Designing an antibody Fv against a cupin domain

The target is a cupin domain-containing protein from Oscillatoriaceae. The site spans several strands and their adjoining loops, with aromatic side chains among polar and acidic ones.

Target sequence: MINESRINEIKNTWVKKGFKCEVSITPPGEYWSSDGHETDEVIIPLEGELELSLRGKTFRSTIGEEIVIPAGEPHTFKSVGKVASRVYWLYGYEHE

Starting Fv: VH: QVQLQESGPGLVKPSETLSLTCTVSGYSFSEEARWNWIRQPFGKGLEWMGYINPLGETNFNPSLKNRVTISRDTSKNQFSLKLSSVTAADTAVYYCARTSPPPVMGYWGQGTTVTVSS VL: DIQMTQSPSSLSASVGDRVTITCRASQDISKFLNWYQQKPGKAPKLLIYYANILLSGVPSRFSGSGSGTDYTFTISSLQPEDIATYFCQQYYEGALTFGGGTKLEIK

The two are predicted to dock like this:
Amino acid sequence: MINESRINEIKNTWVKKGFKCEVSITPPGEYWSSDGHETDEVIIPLEGELELSLRGKTFRSTIGEEIVIPAGEPHTFKSVGKVASRVYWLYGYEHE
Amino acid sequence: QVQLQESGPGLVKPSETLSLTCTVSGYSFSEEARWNWIRQPFGKGLEWMGYINPLGETNFNPSLKNRVTISRDTSKNQFSLKLSSVTAADTAVYYCARTSPPPVMGYWGQGTTVTVSS
Amino acid sequence: DIQMTQSPSSLSASVGDRVTITCRASQDISKFLNWYQQKPGKAPKLLIYYANILLSGVPSRFSGSGSGTDYTFTISSLQPEDIATYFCQQYYEGALTFGGGTKLEIK
């Protein structure tokens, strides 16, 4: 069972800190890479599955999980599985 | 906020190489970015040419048959387009644009017109 | 490449009218479709992504719908500032491809 109340509490905590929140929906097989950002970013998976690489480790996402990518960290993610990956995407306010 | 501005010659002779630079200014760092070139012939639709990502990886429109090179100079916050062996068919407005997840082009330059003529 | 067929190519309507523009993809694109507004001499501006999600700050009179191969863009009550050319664009796979555009005019 997806705990929407829990997910909303996590999202709202970051929004209160001034993070912007967008819904990101990524096609199956889509791959993205970054050499790092000036702010933290947070991903909360809502549907589908992501494979992430961060700090030399590769792992699969869990729905409702709070995934924090620290500022300056190189990372990759890939939409894996047969359905689109839907996430809350939260990113920093203090660097604007 | 992120701003993009194209620069380069407005007139290029046939068979030469079209060379444009996009200067990126204002910092609104997002998690991911792809730096694209798109062109639009007058009165016609938009054609995606390719992108470069922060790791220097490129992806090009196959229809341009290896005529396209995209490069980035991170020390100058710039990325560049080279299109070789141009003809009159390459006359267009050229835009640079940033794509971020979701895969959308939310930030575009103003566009620069390049005319291919003798 | 996925071909995007957009219709009509031009449209004339009155202020307050409901306006509908369609895009058809050559294959199923599973709602991975964006809508852009382009005013003369300006770059395109993104209005809608994933077929029906409005960007922040985009007026609610704009909407999108569709699935599979058939997609629709609607302006519920046309305003004078909506004069522009509108484009769809798929991002499901391969080279990004755009519809041919619909030039919208006020009569």

The prefixes H: and L: mark the binder's heavy and light chains, and unprefixed residues belong to the target. Numbering is sequential along each chain. All structures and outcomes here are computed, and no affinity has been measured. Each mutant is made from, and compared with, the best design so far, called the reference.

1. H:F29I + H:R34Q ranks worse than the starting design. Both swaps lie in CDR-H1, where H:Phe29 only grazes the target but H:Arg34 forms a salt bridge with Glu30, hydrogen-bonds to the Tyr31 backbone and rests against Trp32. Neutral glutamine cannot form that bridge, a plausible cost, although the mutant's pose is too uncertain to check.

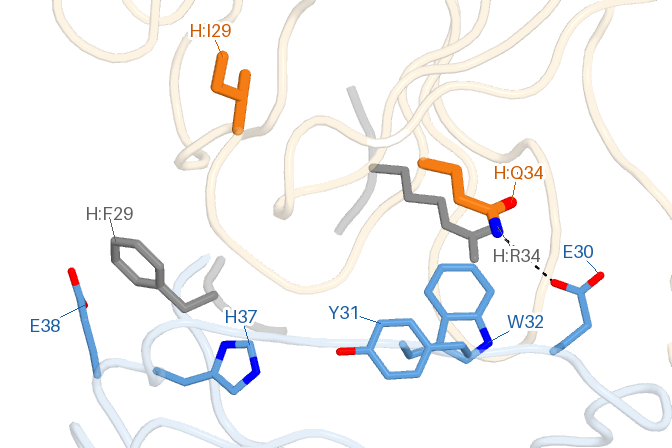
H:R34Q and H:F29I near Glu30, Tyr31, Trp32 and His37, with old side chains gray, new ones orange and target residues blue. These views use one predicted model apiece and draw its polar contacts as dashes; the text goes by what most predictions agree on, which may be fewer bonds.

2. H:S100N + H:P101I + L:Y92I leaves predicted affinity about the same. In CDR-H3, H:Asn100 and the backbone of H:Ile101 gain hydrogen bonds to His95. The isoleucine keeps proline's contacts with Trp32 and Trp89 but loses Phe77. In CDR-L3, position 92 stays marginal and L:Tyr91 leaves Pro27. Gains and losses may cancel.

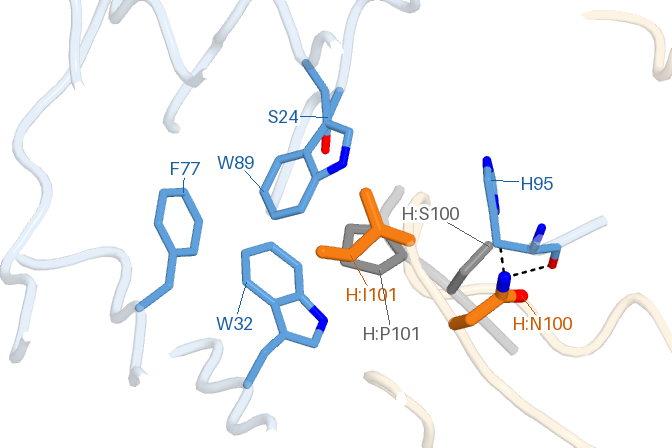
H:P101I and H:S100N with Trp32, Phe77, Trp89 and His95.

3. H:F29M + L:Y49F + L:Y50F is predicted to impair binding. In the reference, framework residue L:Tyr49 hydrogen-bonds to the Val23 backbone, and L:Tyr50 of CDR-L2 lies against Ile25. Phenylalanine keeps each ring but lacks the hydroxyl, which may matter at position 49. With no reliable model of the complex, the CDR-H1 swap remains a possible cause too.

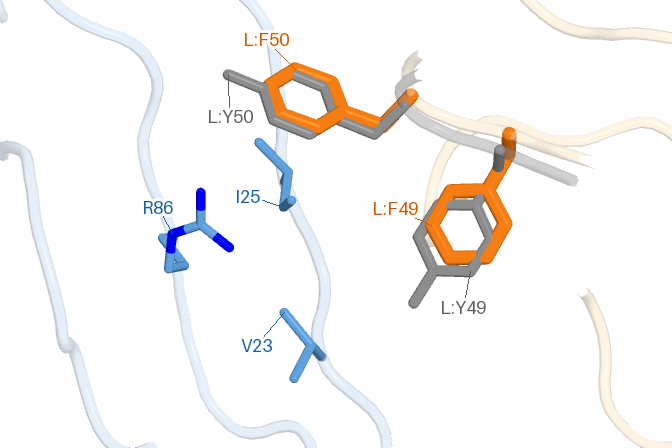
L:Y50F and L:Y49F beside Val23, Ile25 and Arg86.

4. H:E31D + H:A33S + L:Y92L ranks about level with the reference. The shorter H:Asp31 only brushes His37, which glutamate lay against, while the H:Ser30 backbone gains a hydrogen bond to Ser34. H:Ser33 and L:Leu92 are as peripheral as the residues they replace, so these positions seem to tolerate modest change.

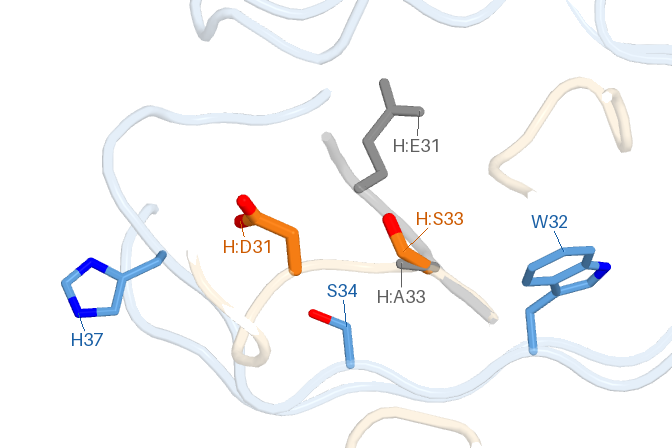
H:E31D and H:A33S near Trp32, Ser34 and His37, with the old binder laid onto the new pose.

5. H:S100I + H:P102L + L:F32H gives a large predicted loss. L:Phe32 in CDR-L1 covers Ile25, Thr26, Pro27 and Ala84, a mostly nonpolar patch that may suit histidine poorly. The heavy-chain swaps add bulk to CDR-H3 and remove a loop-stiffening proline that touches Ser24. The mutant cannot be placed with confidence, so either explanation is tentative.

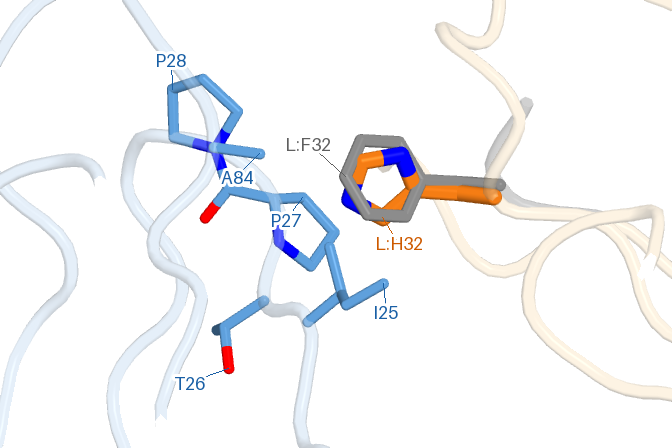
L:F32H near Ile25, Thr26, Pro27 and Ala84, with the mutant laid onto the reference pose.

6. H:E32Y + H:P102M + L:Y50G is predicted to bind far worse. H:Glu32 of CDR-H1 nestles among Trp32, Ser33, Ser34 and Phe77 and hydrogen-bonds to His75, a setting that tyrosine may overfill. The other swaps remove the proline at Ser24 and the ring against Ile25. No dependable pose emerges to separate these effects.

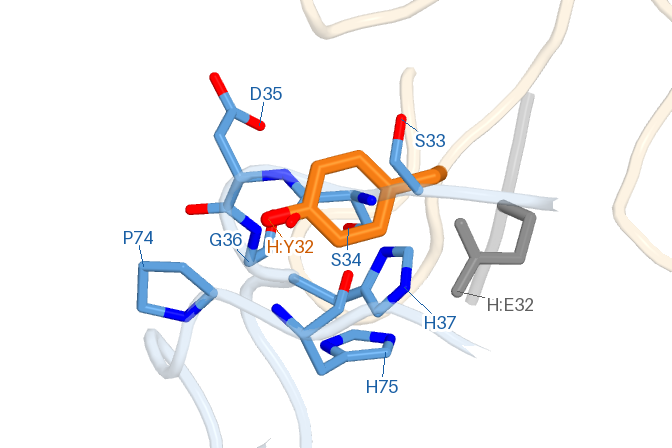
H:E32Y near Ser33, Ser34, His37 and His75, with the mutant laid onto the reference pose.

7. H:E31S + H:P101L + H:M105R ranks far better and becomes the reference. In CDR-H3, methionine made no steady contact, whereas H:Arg105 forms a salt bridge with Glu41 and leans on the target's Tyr91. H:Leu101 keeps Trp32, Phe77 and Trp89 and adds Thr26. H:Ser31 touches the target only lightly, but its neighbor H:Ser30 now hydrogen-bonds to Ser34, Asp35 and Gly36. Better charge pairing and fuller nonpolar contact probably outweigh the contacts lost by H:Thr99 and L:Tyr91, though no swap is tested alone.

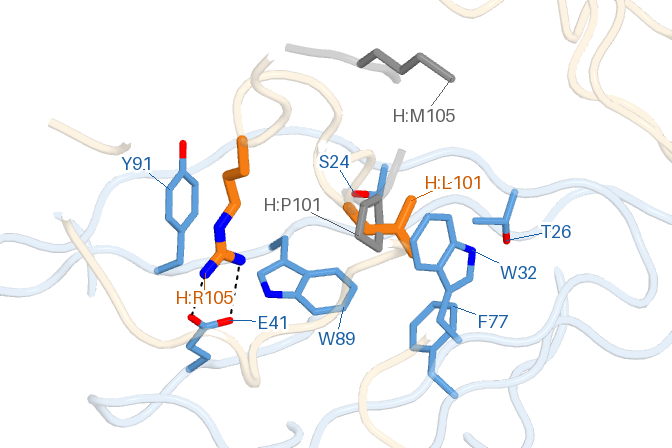
H:P101L and H:M105R with Thr26, Trp32, Glu41, Phe77, Trp89 and Tyr91.

8. With H:S30D + H:R34L, predicted affinity is much lower. Aspartate brings a negative charge to a position that lies against Asp35. Leucine cannot reproduce the side-chain hydrogen bond from H:Arg34 to the Tyr31 backbone. Either could unsettle CDR-H1, but the modelled complex is too uncertain to say which.

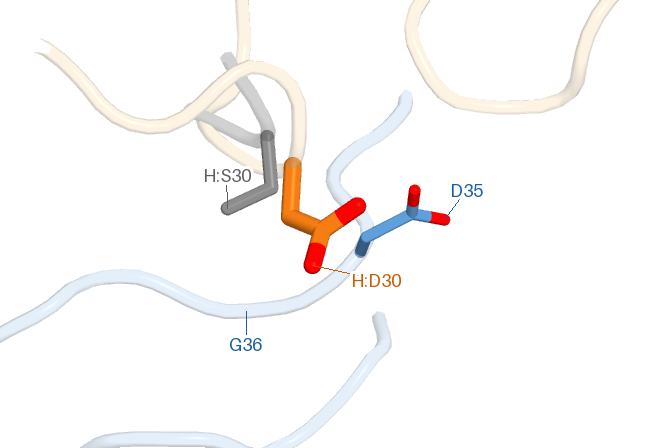
H:S30D beside Asp35 and Gly36, with the mutant laid onto the reference pose.

9. H:P54S + H:V104E brings a predicted gain, and both swaps carry forward. In CDR-H2, proline simply rested against Ser33 and Ser34, whereas serine hydrogen-bonds to both, a good match for this polar stretch. L:Phe32 also gains Pro28, and L:Tyr91 regains Pro27. H:Glu104 keeps valine's contact with Glu22 but puts like charges together, so the serine is the more plausible contributor.

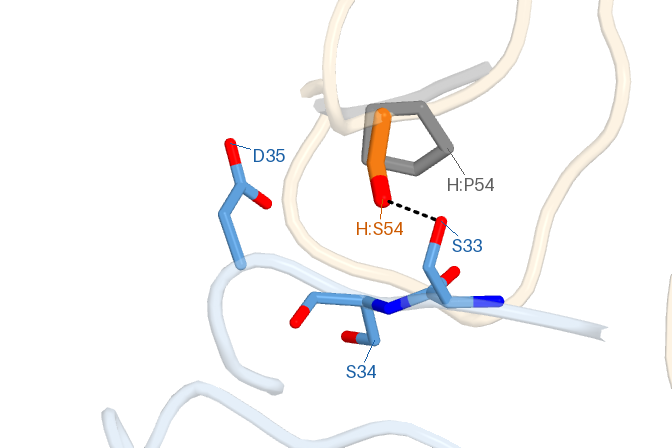
H:P54S with Ser33, Ser34 and Asp35.

10. H:S28T + H:E32Y + L:F32K is predicted to impair binding severely, and yields no trustworthy pose. H:Ser28 merely skims Glu38, but H:Glu32 now hydrogen-bonds to both His37 and His75, and L:Phe32 covers Ala84 and the stretch from Ile25 to Pro28. As in mutants 5 and 6, a bulky ring at the histidines or a polar group on the nonpolar patch may be responsible.

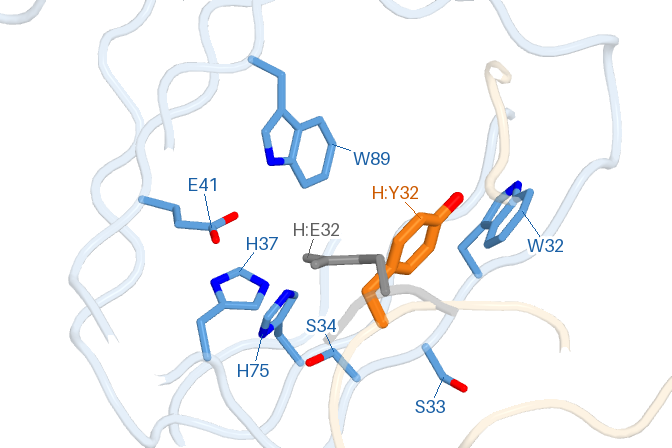
H:E32Y among Trp32, His37, Glu41, His75 and Trp89, with the mutant laid onto the reference pose.

11. H:R34K + H:R105I + L:Y91F ranks worse. H:Lys34 preserves arginine's contacts with Tyr31 and Trp32, and L:Phe91 still meets Pro27. H:Ile105, however, loses both the Glu41 salt bridge and the contact with Tyr91, while H:Leu101 leaves Ser24 and H:Glu104 leaves Glu22. The pattern points to the missing arginine at position 105.

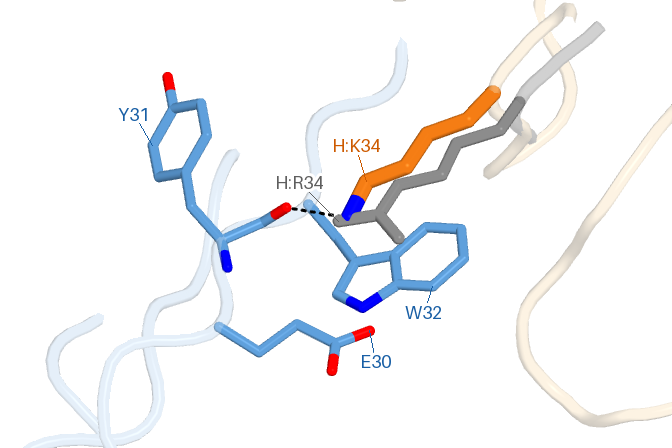
H:R34K with Glu30, Tyr31 and Trp32.

12. For H:R34S + H:L55V + H:T99D, the predicted loss is large. Serine is probably too short to reach Tyr31 and Trp32 as arginine does. Valine trims the CDR-H2 side chain against Ser33, and aspartate puts a charge in CDR-H3 near Trp32. The pose is unreliable, as in every mutant so far with an uncharged residue at H:34.

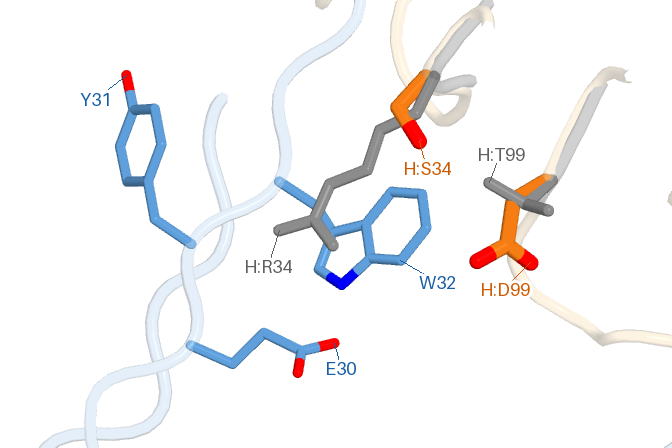
H:R34S and H:T99D near Glu30, Tyr31 and Trp32, with the mutant laid onto the reference pose.

13. H:L101M + H:R105S is predicted to bind much worse. Methionine retains Thr26, Trp32 and Phe77 but gives up Ser24 and Trp89. Serine, like isoleucine before it, makes no lasting contact at position 105, and H:Pro102 also loses Tyr91. Weakening the aromatic contact and the Glu41 bridge together may explain why the drop exceeds that of mutant 11.

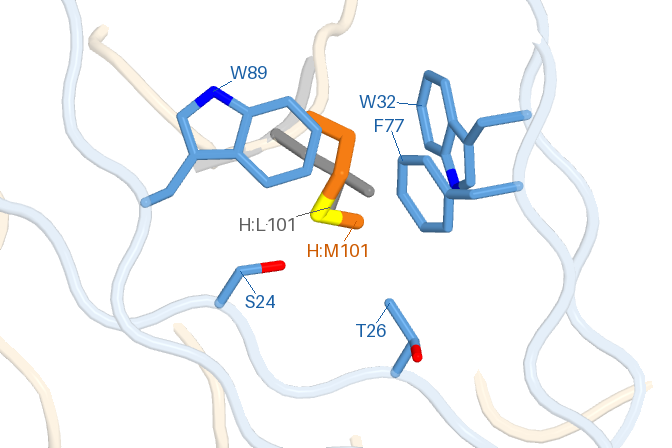
H:L101M with Ser24, Thr26, Trp32, Phe77 and Trp89.

14. H:Y27F + H:E32D + H:S54R ranks far worse. The shorter H:Asp32 still hydrogen-bonds to His37 but no longer reaches His75 or Trp89. H:Arg54 trades serine's hydrogen bonds for a salt bridge with Asp35. H:Phe27 in CDR-H1 makes fuller contact than tyrosine, meeting Glu38, Glu94 and His95, and H:Arg105 gains a bridge to Glu94. These additions apparently cannot offset the losses, which extend to light-chain contacts with Pro27 and Pro28.

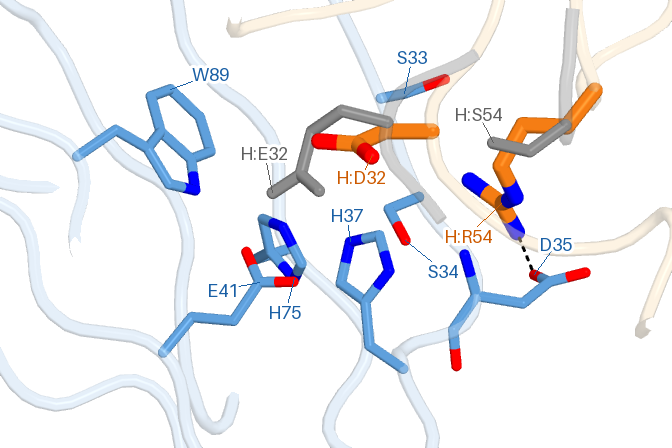
H:E32D and H:S54R with Ser33, Ser34, Asp35, His37, His75 and Trp89.

15. H:F29N + H:T99L + H:E104K makes no appreciable difference to predicted affinity. H:Lys104 turns the like-charge pairing with Glu22 into a salt bridge, the H:Asn29 backbone hydrogen-bonds to His37, and position 99 stays marginal. Meanwhile H:Glu32 gains Phe77 but loses close contact with His75 and Trp89. The changes may balance, or charge at H:104 may count for little.

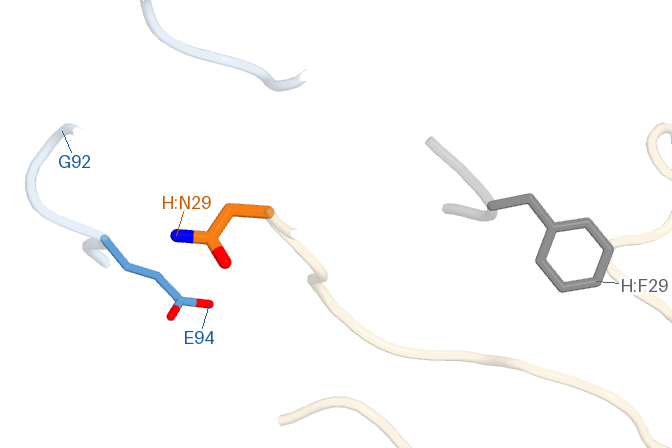
H:F29N near Gly92 and Glu94, with the old binder laid onto the new pose.

16. H:S30T + L:Y91W + L:A95L is predicted to improve binding and becomes the reference. H:Thr30 exchanges serine's hydrogen bond to Gly36 for backbone hydrogen bonds to Ser34 and Asp35. In CDR-L3, the larger ring of L:Trp91 spans Ile25 as well as Pro27, while L:Phe32 withdraws from Ile25 and Thr26. Position 95 makes no steady contact before or after, so the other two swaps are likelier sources of the gain.

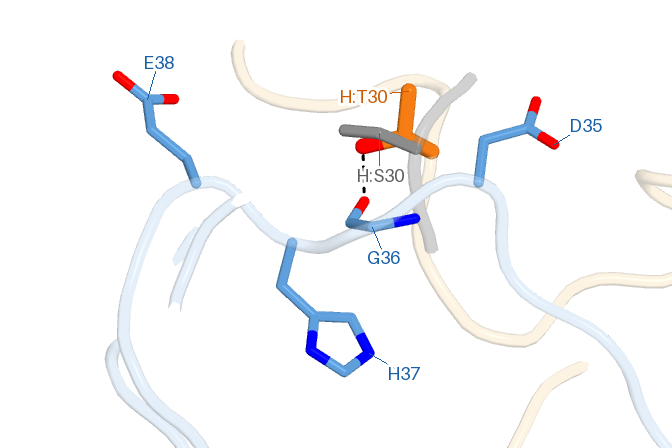
H:S30T with Asp35, Gly36, His37 and Glu38.

Mutant 16 is the best design overall, ranking far above the start with a confidently modelled interface. It carries H:S30T + H:E31S + H:P54S + H:P101L + H:V104E + H:M105R + L:Y91W + L:A95L.

Final Fv: VH: QVQLQESGPGLVKPSETLSLTCTVSGYSFTSEARWNWIRQPFGKGLEWMGYINSLGETNFNPSLKNRVTISRDTSKNQFSLKLSSVTAADTAVYYCARTSLPPERGYWGQGTTVTVSS VL: DIQMTQSPSSLSASVGDRVTITCRASQDISKFLNWYQQKPGKAPKLLIYYANILLSGVPSRFSGSGSGTDYTFTISSLQPEDIATYFCQQWYEGLLTFGGGTKLEIK

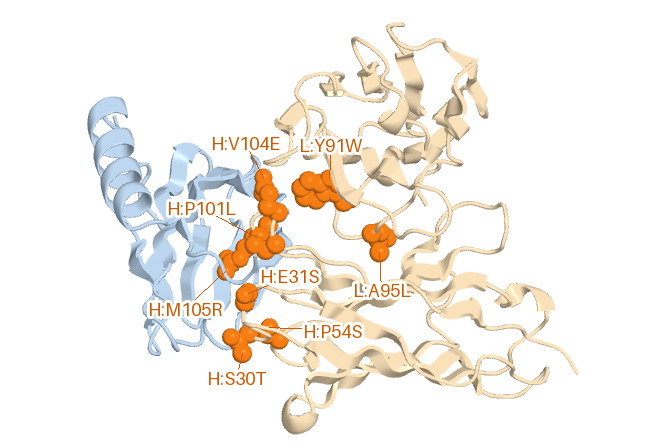
The final complex, with the target pale blue, the binder pale orange and side chains that differ from the start as orange spheres.

Because swaps always come in groups, each position's preference is an inference. The predictions favor a nonpolar side chain at H:101, best represented by leucine, against Trp32, Phe77 and Trp89. They favor arginine at H:105, reaching Glu41 and Glu94, and glutamate at H:32, long enough to bond with both His37 and His75 despite the nearby Glu41. H:34 suits a long, positive side chain that serves Glu30, Tyr31 and Trp32.

Around Ser33 to Asp35, the models prefer small hydroxyl residues at H:30 and H:54, although the H:Ser54 hydrogen bonds do not persist in the final model. Aromatic rings at L:32, L:49, L:50 and L:91 cover the patch around Ile25 and Pro27.

The predictions argue against uncharged residues at H:34 or H:105, tyrosine or aspartate at H:32, aspartate at H:30 and polar replacements for L:Phe32. H:Pro102 is also worth keeping. An added salt bridge is no guarantee of a predicted gain, especially when contact with the target's histidines and aromatic residues is lost along the way.